Engineer: The target is a limonene-1,2-epoxide hydrolase domain-containing protein from Gammaproteobacteria.

Target sequence: MKVVMEAKVREFLRLFHEVDIDFERVASFLSADARYQAHVPGVEALVGRETIRAELQRQLQLYGQCDFRIINLAFNDHQLFAERRDYVTQNGVRVEVRVNAIFEFNDAAEIINWREYWDMGSVQQQLGISSREMSGYMEQA

Starting minibinder: FKKLYEEFFAIFKKMLKSGMPFERASVEILLKIQAYFKKNGYTDEQFDNFGRGFGDYVRANLN

Predicted complex (target, then binder):
């Protein structure tokens, strides 16, 4: 399980680095009822492969090319923990996001739960925006 | 398992030569190895051990 989980997470993250992100391929890594929490604890989880695909497409089409750098990986039976240093461009500002992400897999090696822990205040400060503006960025469909 | 490493590595190299990104090829080859192991009665632990060794084999022989 570990070798497949690692390979899938590395390819999953690589897809976001493409100039034209193939969101159908991204979604193919998810189970039909997968859960995605873009920010723990302040953002509600989205449920469902198509709901997640549509949300990722809406948010990421407006950003410059993502640069997700894996620093460390750790494993439980069906869980992969990825420490990352992410760079995204938002409103012309290159933002660094220190992320710890958890990916949980079913026996078919599909992602069933994906949640990300990161400091929203740090991102807000780098962008130079108000708390209200930051909350607007985190609103989902 | 030395002969299996050689056989799967040849397939992996063809994937890379076709322009497939390394990470994608890694997913595809591991799924092929996993299917082979299941068909031939190997355990999940045997697959995980082989997959780790295959990664080492690739690193030693690709460069």
């Amino acid at each position: 399980m570990k070798v497949v989980m690692e390979a899938k997470v590395r390819e999953f993250l690589r897809l976001f680095h493409e100039v034209d992100i193939d969101f159908e391929r991204v979604a193919s890594f998810l189970s039909a009822d997968a859960r995605y929490q873009a920010h723990v604890p302040g953002v509600e989880a989205l449920v469902g492969r198509e709901t997640i695909r549509a949300e990722l497409q809406r948010q990421l089409q407006l950003y410059g090319q993502c640069d997700f750098r894996i620093i460390n990986l750790a494993f439980n039976d069906h869980q992969l923990f990825a420490e990352r240093r992410d760079y995204v461009t938002q409103n012309g500002v290159r933002v660094e996001v220190r992320v710890n992400a958890i990916f949980e897999f079913n026996d078919a090696a599909e992602i069933i739960n994906w949640r990300e822990y990161w400091d929203m205040g740090s991102v807000q400060q780098q962008l130079g925006i108000s708390s209200r503006e930051m909350s607007g960025y985190m609103e989902q469909a | 398992f030395k002969k299996l490493y050689e056989e799967f590595f040849a397939i992996f190299k063809k994937m890379l030569k076709s322009g497939m990104p390394f990470e994608r090829a890694s997913v595809e080859i591991l799924l092929k190895i996993q299917a082979y192991f299941k068909k031939n009665g190997y355990t999940d632990e045997q697959f995980d051990n082989f997959g780790r060794g295959f990664g080492d084999y690739v690193r030693a022989n690709l460069n």

Analyst: All structures and outcomes here are computed predictions, not laboratory measurements.

Engineer: With the starting binder as the reference, what does Asn63 to Ala do?

Analyst: The predicted effect is neutral. This position ends the binder in a loop, where neither side chain keeps a contact with the target. The reference retains Asn63.

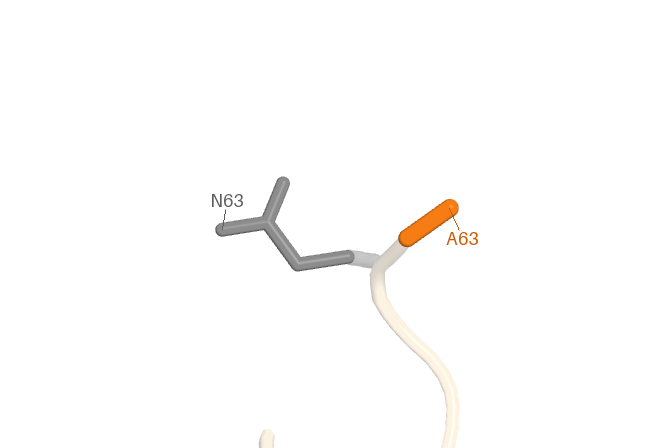
Asn63 to Ala, with the old side chain gray and the new one orange; target residues, otherwise blue, are too distant to appear. These views use one predicted model apiece and draw its polar contacts as dashes; some don't hold up in repeat predictions, and the text doesn't count them.

Engineer: What about Glu23 to Asp together with Val27 to Lys?

Analyst: The modelled interface deteriorates sharply. In the reference's second helix, Glu23 lies against target Arg10, Glu11 and Arg14, and Val27 against target Ala7, Lys8 and Glu11. The new design cannot be placed reliably. Shortening the acid or adding positive charge near target Lys8 could be responsible, but the effects cannot be separated.

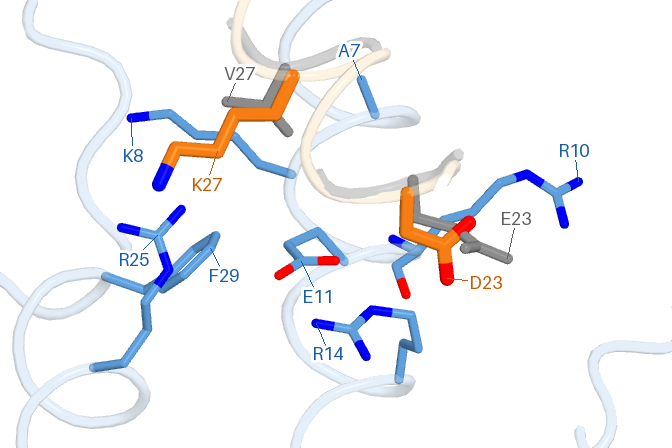
Glu23 to Asp and Val27 to Lys, overlaid on the reference pose near target Ala7, Lys8, Arg10, Glu11 and Arg14.

Engineer: And Asp48 to Thr?

Analyst: It is predicted to diminish binding greatly. Asp48, in the binder's third helix, hydrogen bonds to the backbone of target Met1. With Thr, the binder's placement becomes uncertain. A branched, neutral side chain may be a poor partner for the backbone at the start of the target chain.

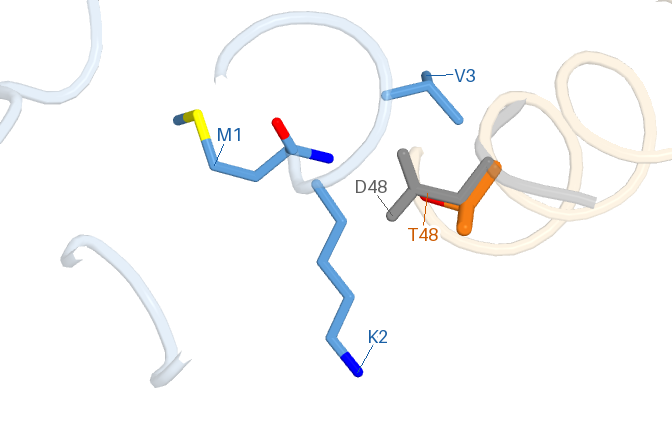
Asp48 to Thr, overlaid on the reference pose beside target Met1, Lys2 and Val3.

Engineer: How does Phe47 to Tyr fare?

Analyst: The predicted effect is negative. From the third helix, Phe47 rests on target Val3 and Val4, whereas Tyr keeps only Val4. Binder Leu30 picks up target Val4 and binder Arg52 picks up target Val3, without making up the loss. The added hydroxyl probably suits this nonpolar patch poorly.

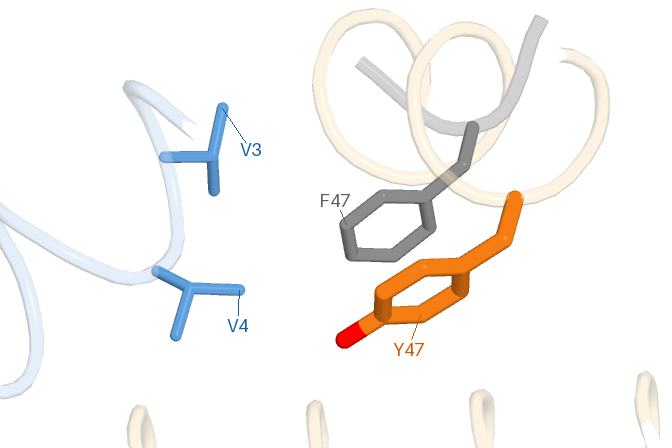
Phe47 to Tyr, with target Val3 and Val4.

Engineer: What happens with Glu23 to Gly?

Analyst: The modelled interface deteriorates. Where Glu met target Arg10, Glu11 and Arg14, Gly only grazes Glu11. Binder Pro21 also leaves target Arg14, and binder Arg24 stops packing against target Glu11. Binder Asp48 gains contacts with target Met1 and Lys2, apparently too little to compensate.

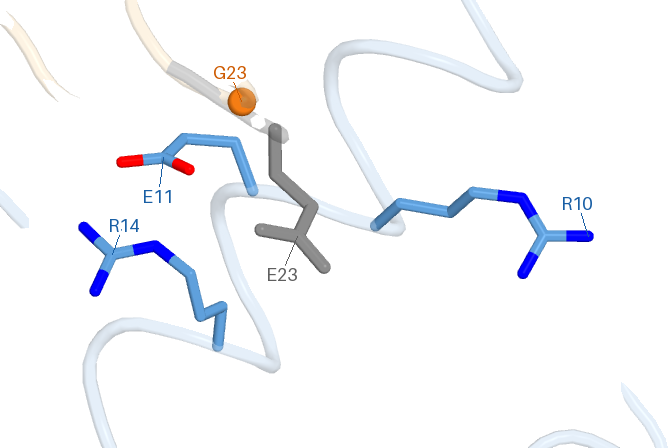
Glu23 to Gly, with target Arg10, Glu11 and Arg14.

Engineer: And Gly55 to Tyr?

Analyst: This substitution is predicted to boost binding. Gly55, in the third helix, has no lasting target contact, while Tyr reaches target Val3, plausibly covering more nonpolar surface. Binder Leu30 also gains target Val4, and binder Asp48 adds packing against target Met1 and a hydrogen bond to the target's Lys2 backbone. This design becomes the reference.

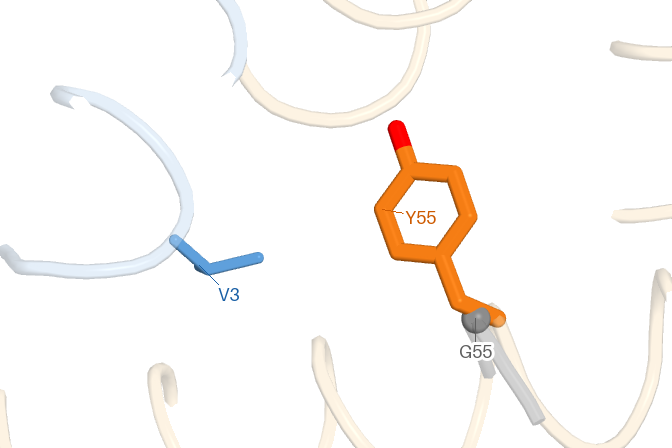
Gly55 to Tyr, with target Val3.

Engineer: What does Arg52 to Ala do?

Analyst: It is predicted to diminish binding. Both residues merely brush target Val3 from the third helix, so direct contacts do not explain it. Binder Asp48 loses its hydrogen bond to the backbone of target Lys2, which suggests an indirect effect.

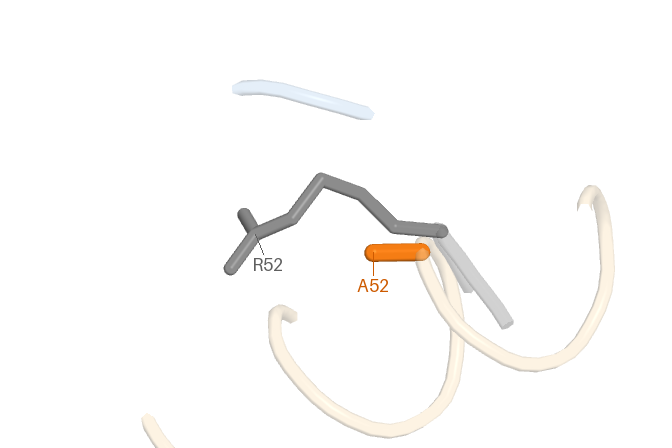
Arg52 to Ala, with no target residue near enough to draw.

Engineer: How about Arg24 to His?

Analyst: Predicted binding is essentially unchanged. Arg24, in the second helix, forms salt bridges with target Glu11 and Glu18 but sits near the like charges of target Arg14 and Arg25. His keeps the backbone hydrogen bond to Glu11 and the packing against Glu11 and Arg25, and adds a hydrogen bond to Arg25. Lost attraction and relieved repulsion may roughly cancel. The reference keeps Arg24.

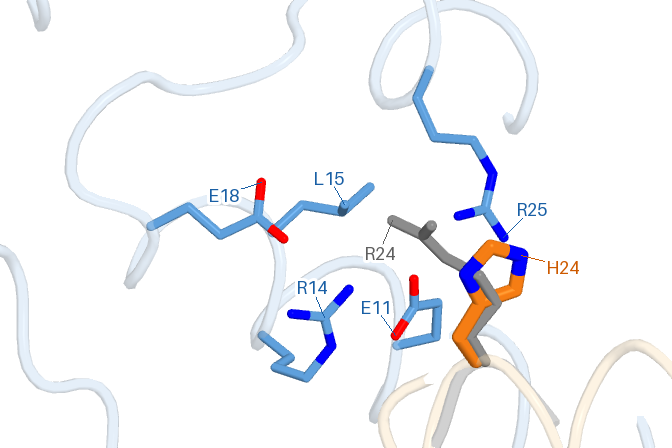
Arg24 to His, with target Glu11, Arg14, Leu15, Glu18 and Arg25.

Engineer: And Phe47 to Gln?

Analyst: The predicted effect is strongly negative. The ring that covered target Val3 and Val4 gives way to a polar amide, and no dependable binding arrangement emerges. Together with the Tyr result, this suggests the position needs a fully nonpolar side chain.

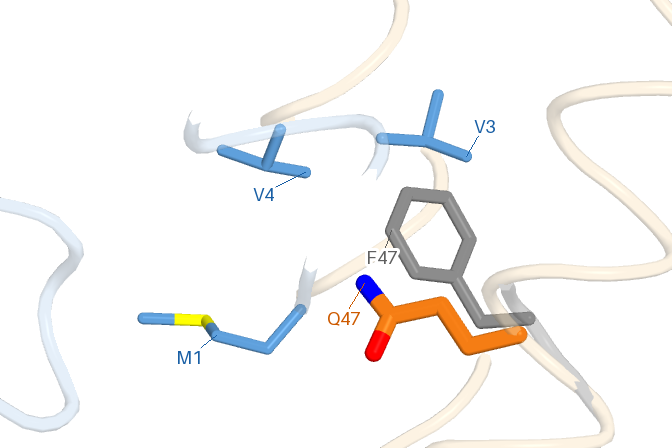
Phe47 to Gln, with target Met1, Val3 and Val4.

Engineer: What comes of Glu23 to Gln?

Analyst: The modelled interface deteriorates. Gln touches target Arg10, Glu11 and Arg14 just as Glu does, so charge is the likelier explanation. Attraction to the two arginines may outweigh repulsion from target Glu11.

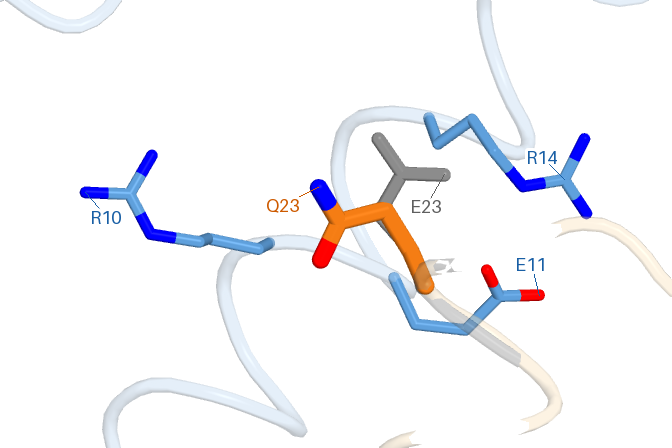
Glu23 to Gln, with target Arg10, Glu11 and Arg14.

Engineer: And Glu23 to Asn?

Analyst: That is also predicted to diminish binding. Asn stays against target Arg10 and Glu11 and hydrogen bonds to the Arg10 backbone, but loses target Arg14. The new bond seemingly cannot replace Glu's reach and charge.

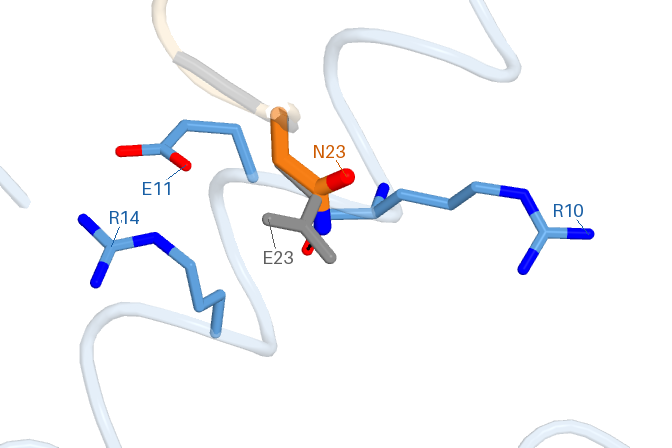
Glu23 to Asn, with target Arg10, Glu11 and Arg14.

Engineer: What about Glu23 to Asp combined with Tyr55 to Gly?

Analyst: For the pair, the predicted effect is negative. Asp keeps the charge and the contacts with target Arg10 and Glu11 but misses Arg14, while Gly gives up target Val3. Binder Leu30 loses target Val4 and binder Asp48 loses its bond to target Lys2, though binder Arg52 gains target Val3. Since this design undoes an earlier gain, Asp's own share is unclear.

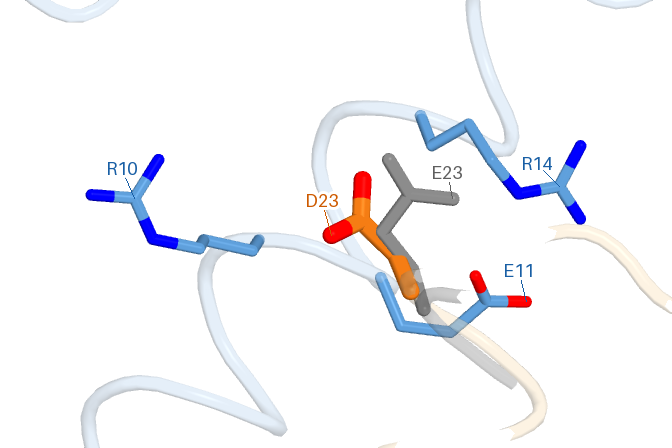
Glu23 to Asp, with target Arg10, Glu11 and Arg14.

Engineer: How does Glu23 to Met turn out?

Analyst: The modelled interface deteriorates severely. Met still lies against target Arg10, Glu11 and Arg14, so the contacts do not account for so large a drop. A greasy side chain is probably ill suited to these charged neighbours.

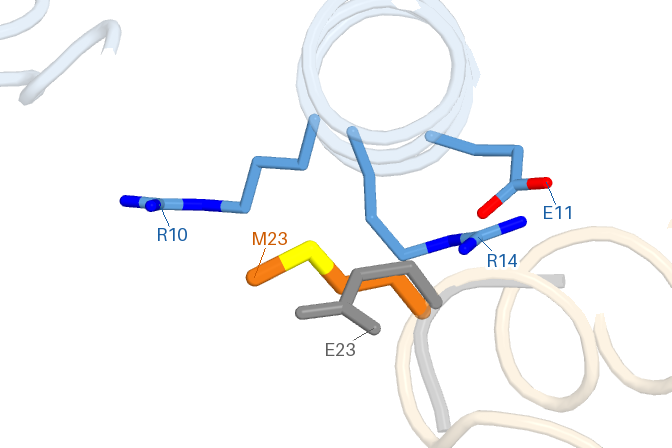
Glu23 to Met, with target Arg10, Glu11 and Arg14.

Engineer: And Asp48 to Glu?

Analyst: The predicted effect is positive. Asp hydrogen bonds to the backbone of target Met1 and Lys2 and packs only against Met1. Glu makes both kinds of contact with target Met1, Lys2 and Val3. Backbone NH groups at the start of a helix lack their usual partners, and the longer acid may cap them better. Glu48 joins Tyr55 in the reference.

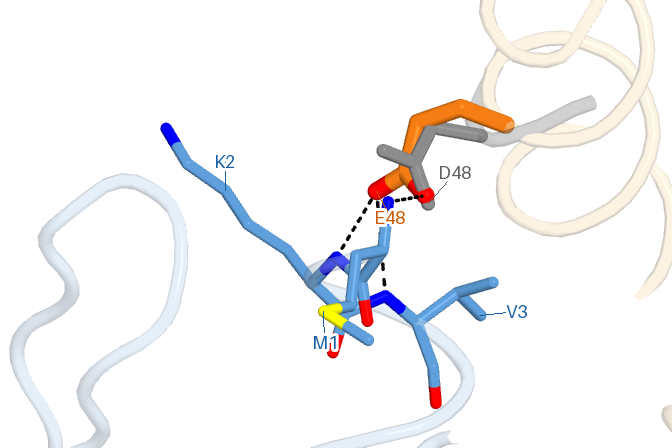
Asp48 to Glu, with target Met1, Lys2 and Val3.

Engineer: What do Pro21 to Lys and Arg24 to Val do together?

Analyst: They are predicted to diminish binding drastically. In the reference, loop residue Pro21 leans on target Arg14, and Arg24 packs against target Glu11 and makes a backbone hydrogen bond to it. The new design has no trustworthy docked position. Lys might repel target Arg14, and Val might unsettle the binder's second helix, but neither substitution is isolated.

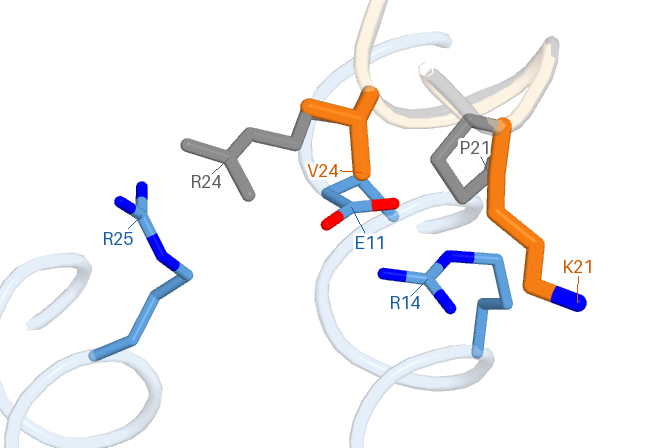
Pro21 to Lys and Arg24 to Val, overlaid on the reference pose near target Glu11, Arg14 and Arg25.

Engineer: How about Tyr5 to Phe with Asp44 to Glu?

Analyst: The modelled interface improves. Position 5, in the binder's first helix, has no persistent target contact either way. In the third helix, Glu44 hydrogen bonds to the backbone of target Met1, where Asp had no regular contact. Binder Arg52 gains packing against target Val3 and a salt bridge with target Glu6, which binder Tyr55 now also touches, while binder Leu30 loses target Val4. Glu44 makes the visible new bond, but the credit belongs to the pair, and both enter the reference.

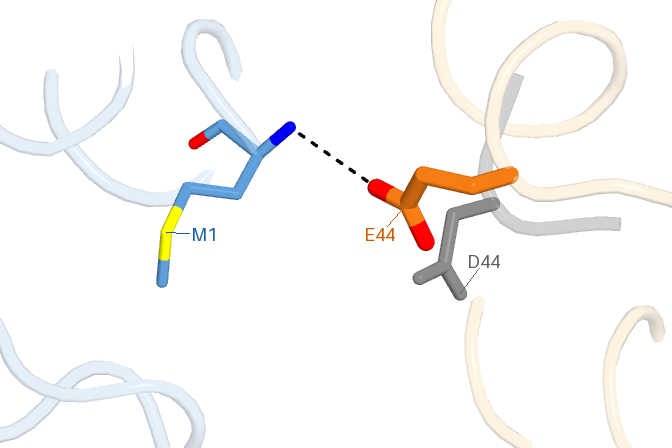
Asp44 to Glu, with target Met1.

Engineer: Which design is best overall?

Analyst: The one carrying Tyr5 to Phe, Asp44 to Glu, Asp48 to Glu and Gly55 to Tyr. Its interface is modelled with confidence, and its predicted binding is far better than the starting design's.

Final sequence: FKKLFEEFFAIFKKMLKSGMPFERASVEILLKIQAYFKKNGYTEEQFENFGRGFYDYVRANLN

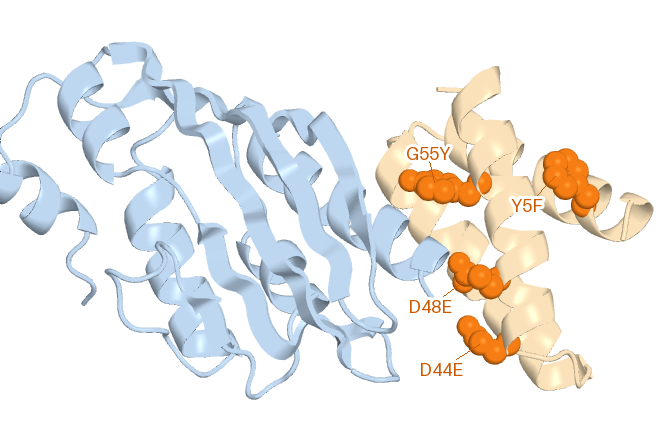
The final complex, with the target pale blue, the binder pale orange and side chains that differ from the start as orange spheres.

Engineer: What does this target want from a binder?

Analyst: The predictions favor an acid facing the backbone of target Met1 through Val3. At binder position 48, Glu does better than Asp, and Thr does far worse. Binder Glu44 reaches the same region, though its benefit appears only alongside Phe5.

They also favor aromatic cover for the target's nonpolar patch: binder Phe47 on target Val3 and Val4, and binder Tyr55 on target Val3, Glu6 and Ala7. Binder Leu30 and Arg52 also meet target Val3, and Arg52, which pairs with target Glu6, is preferred over Ala. Added polarity at position 47 is best avoided.

Against target Arg10 and Arg14, they favor the long, negative Glu at binder position 23 over Gly, Gln, Asn and especially Met. Nearby, binder position 24 accepts Arg or His. Binder Pro21 and Val27 seem worth keeping, since designs with Lys at either position fare much worse in the predictions, although each also carries a second substitution.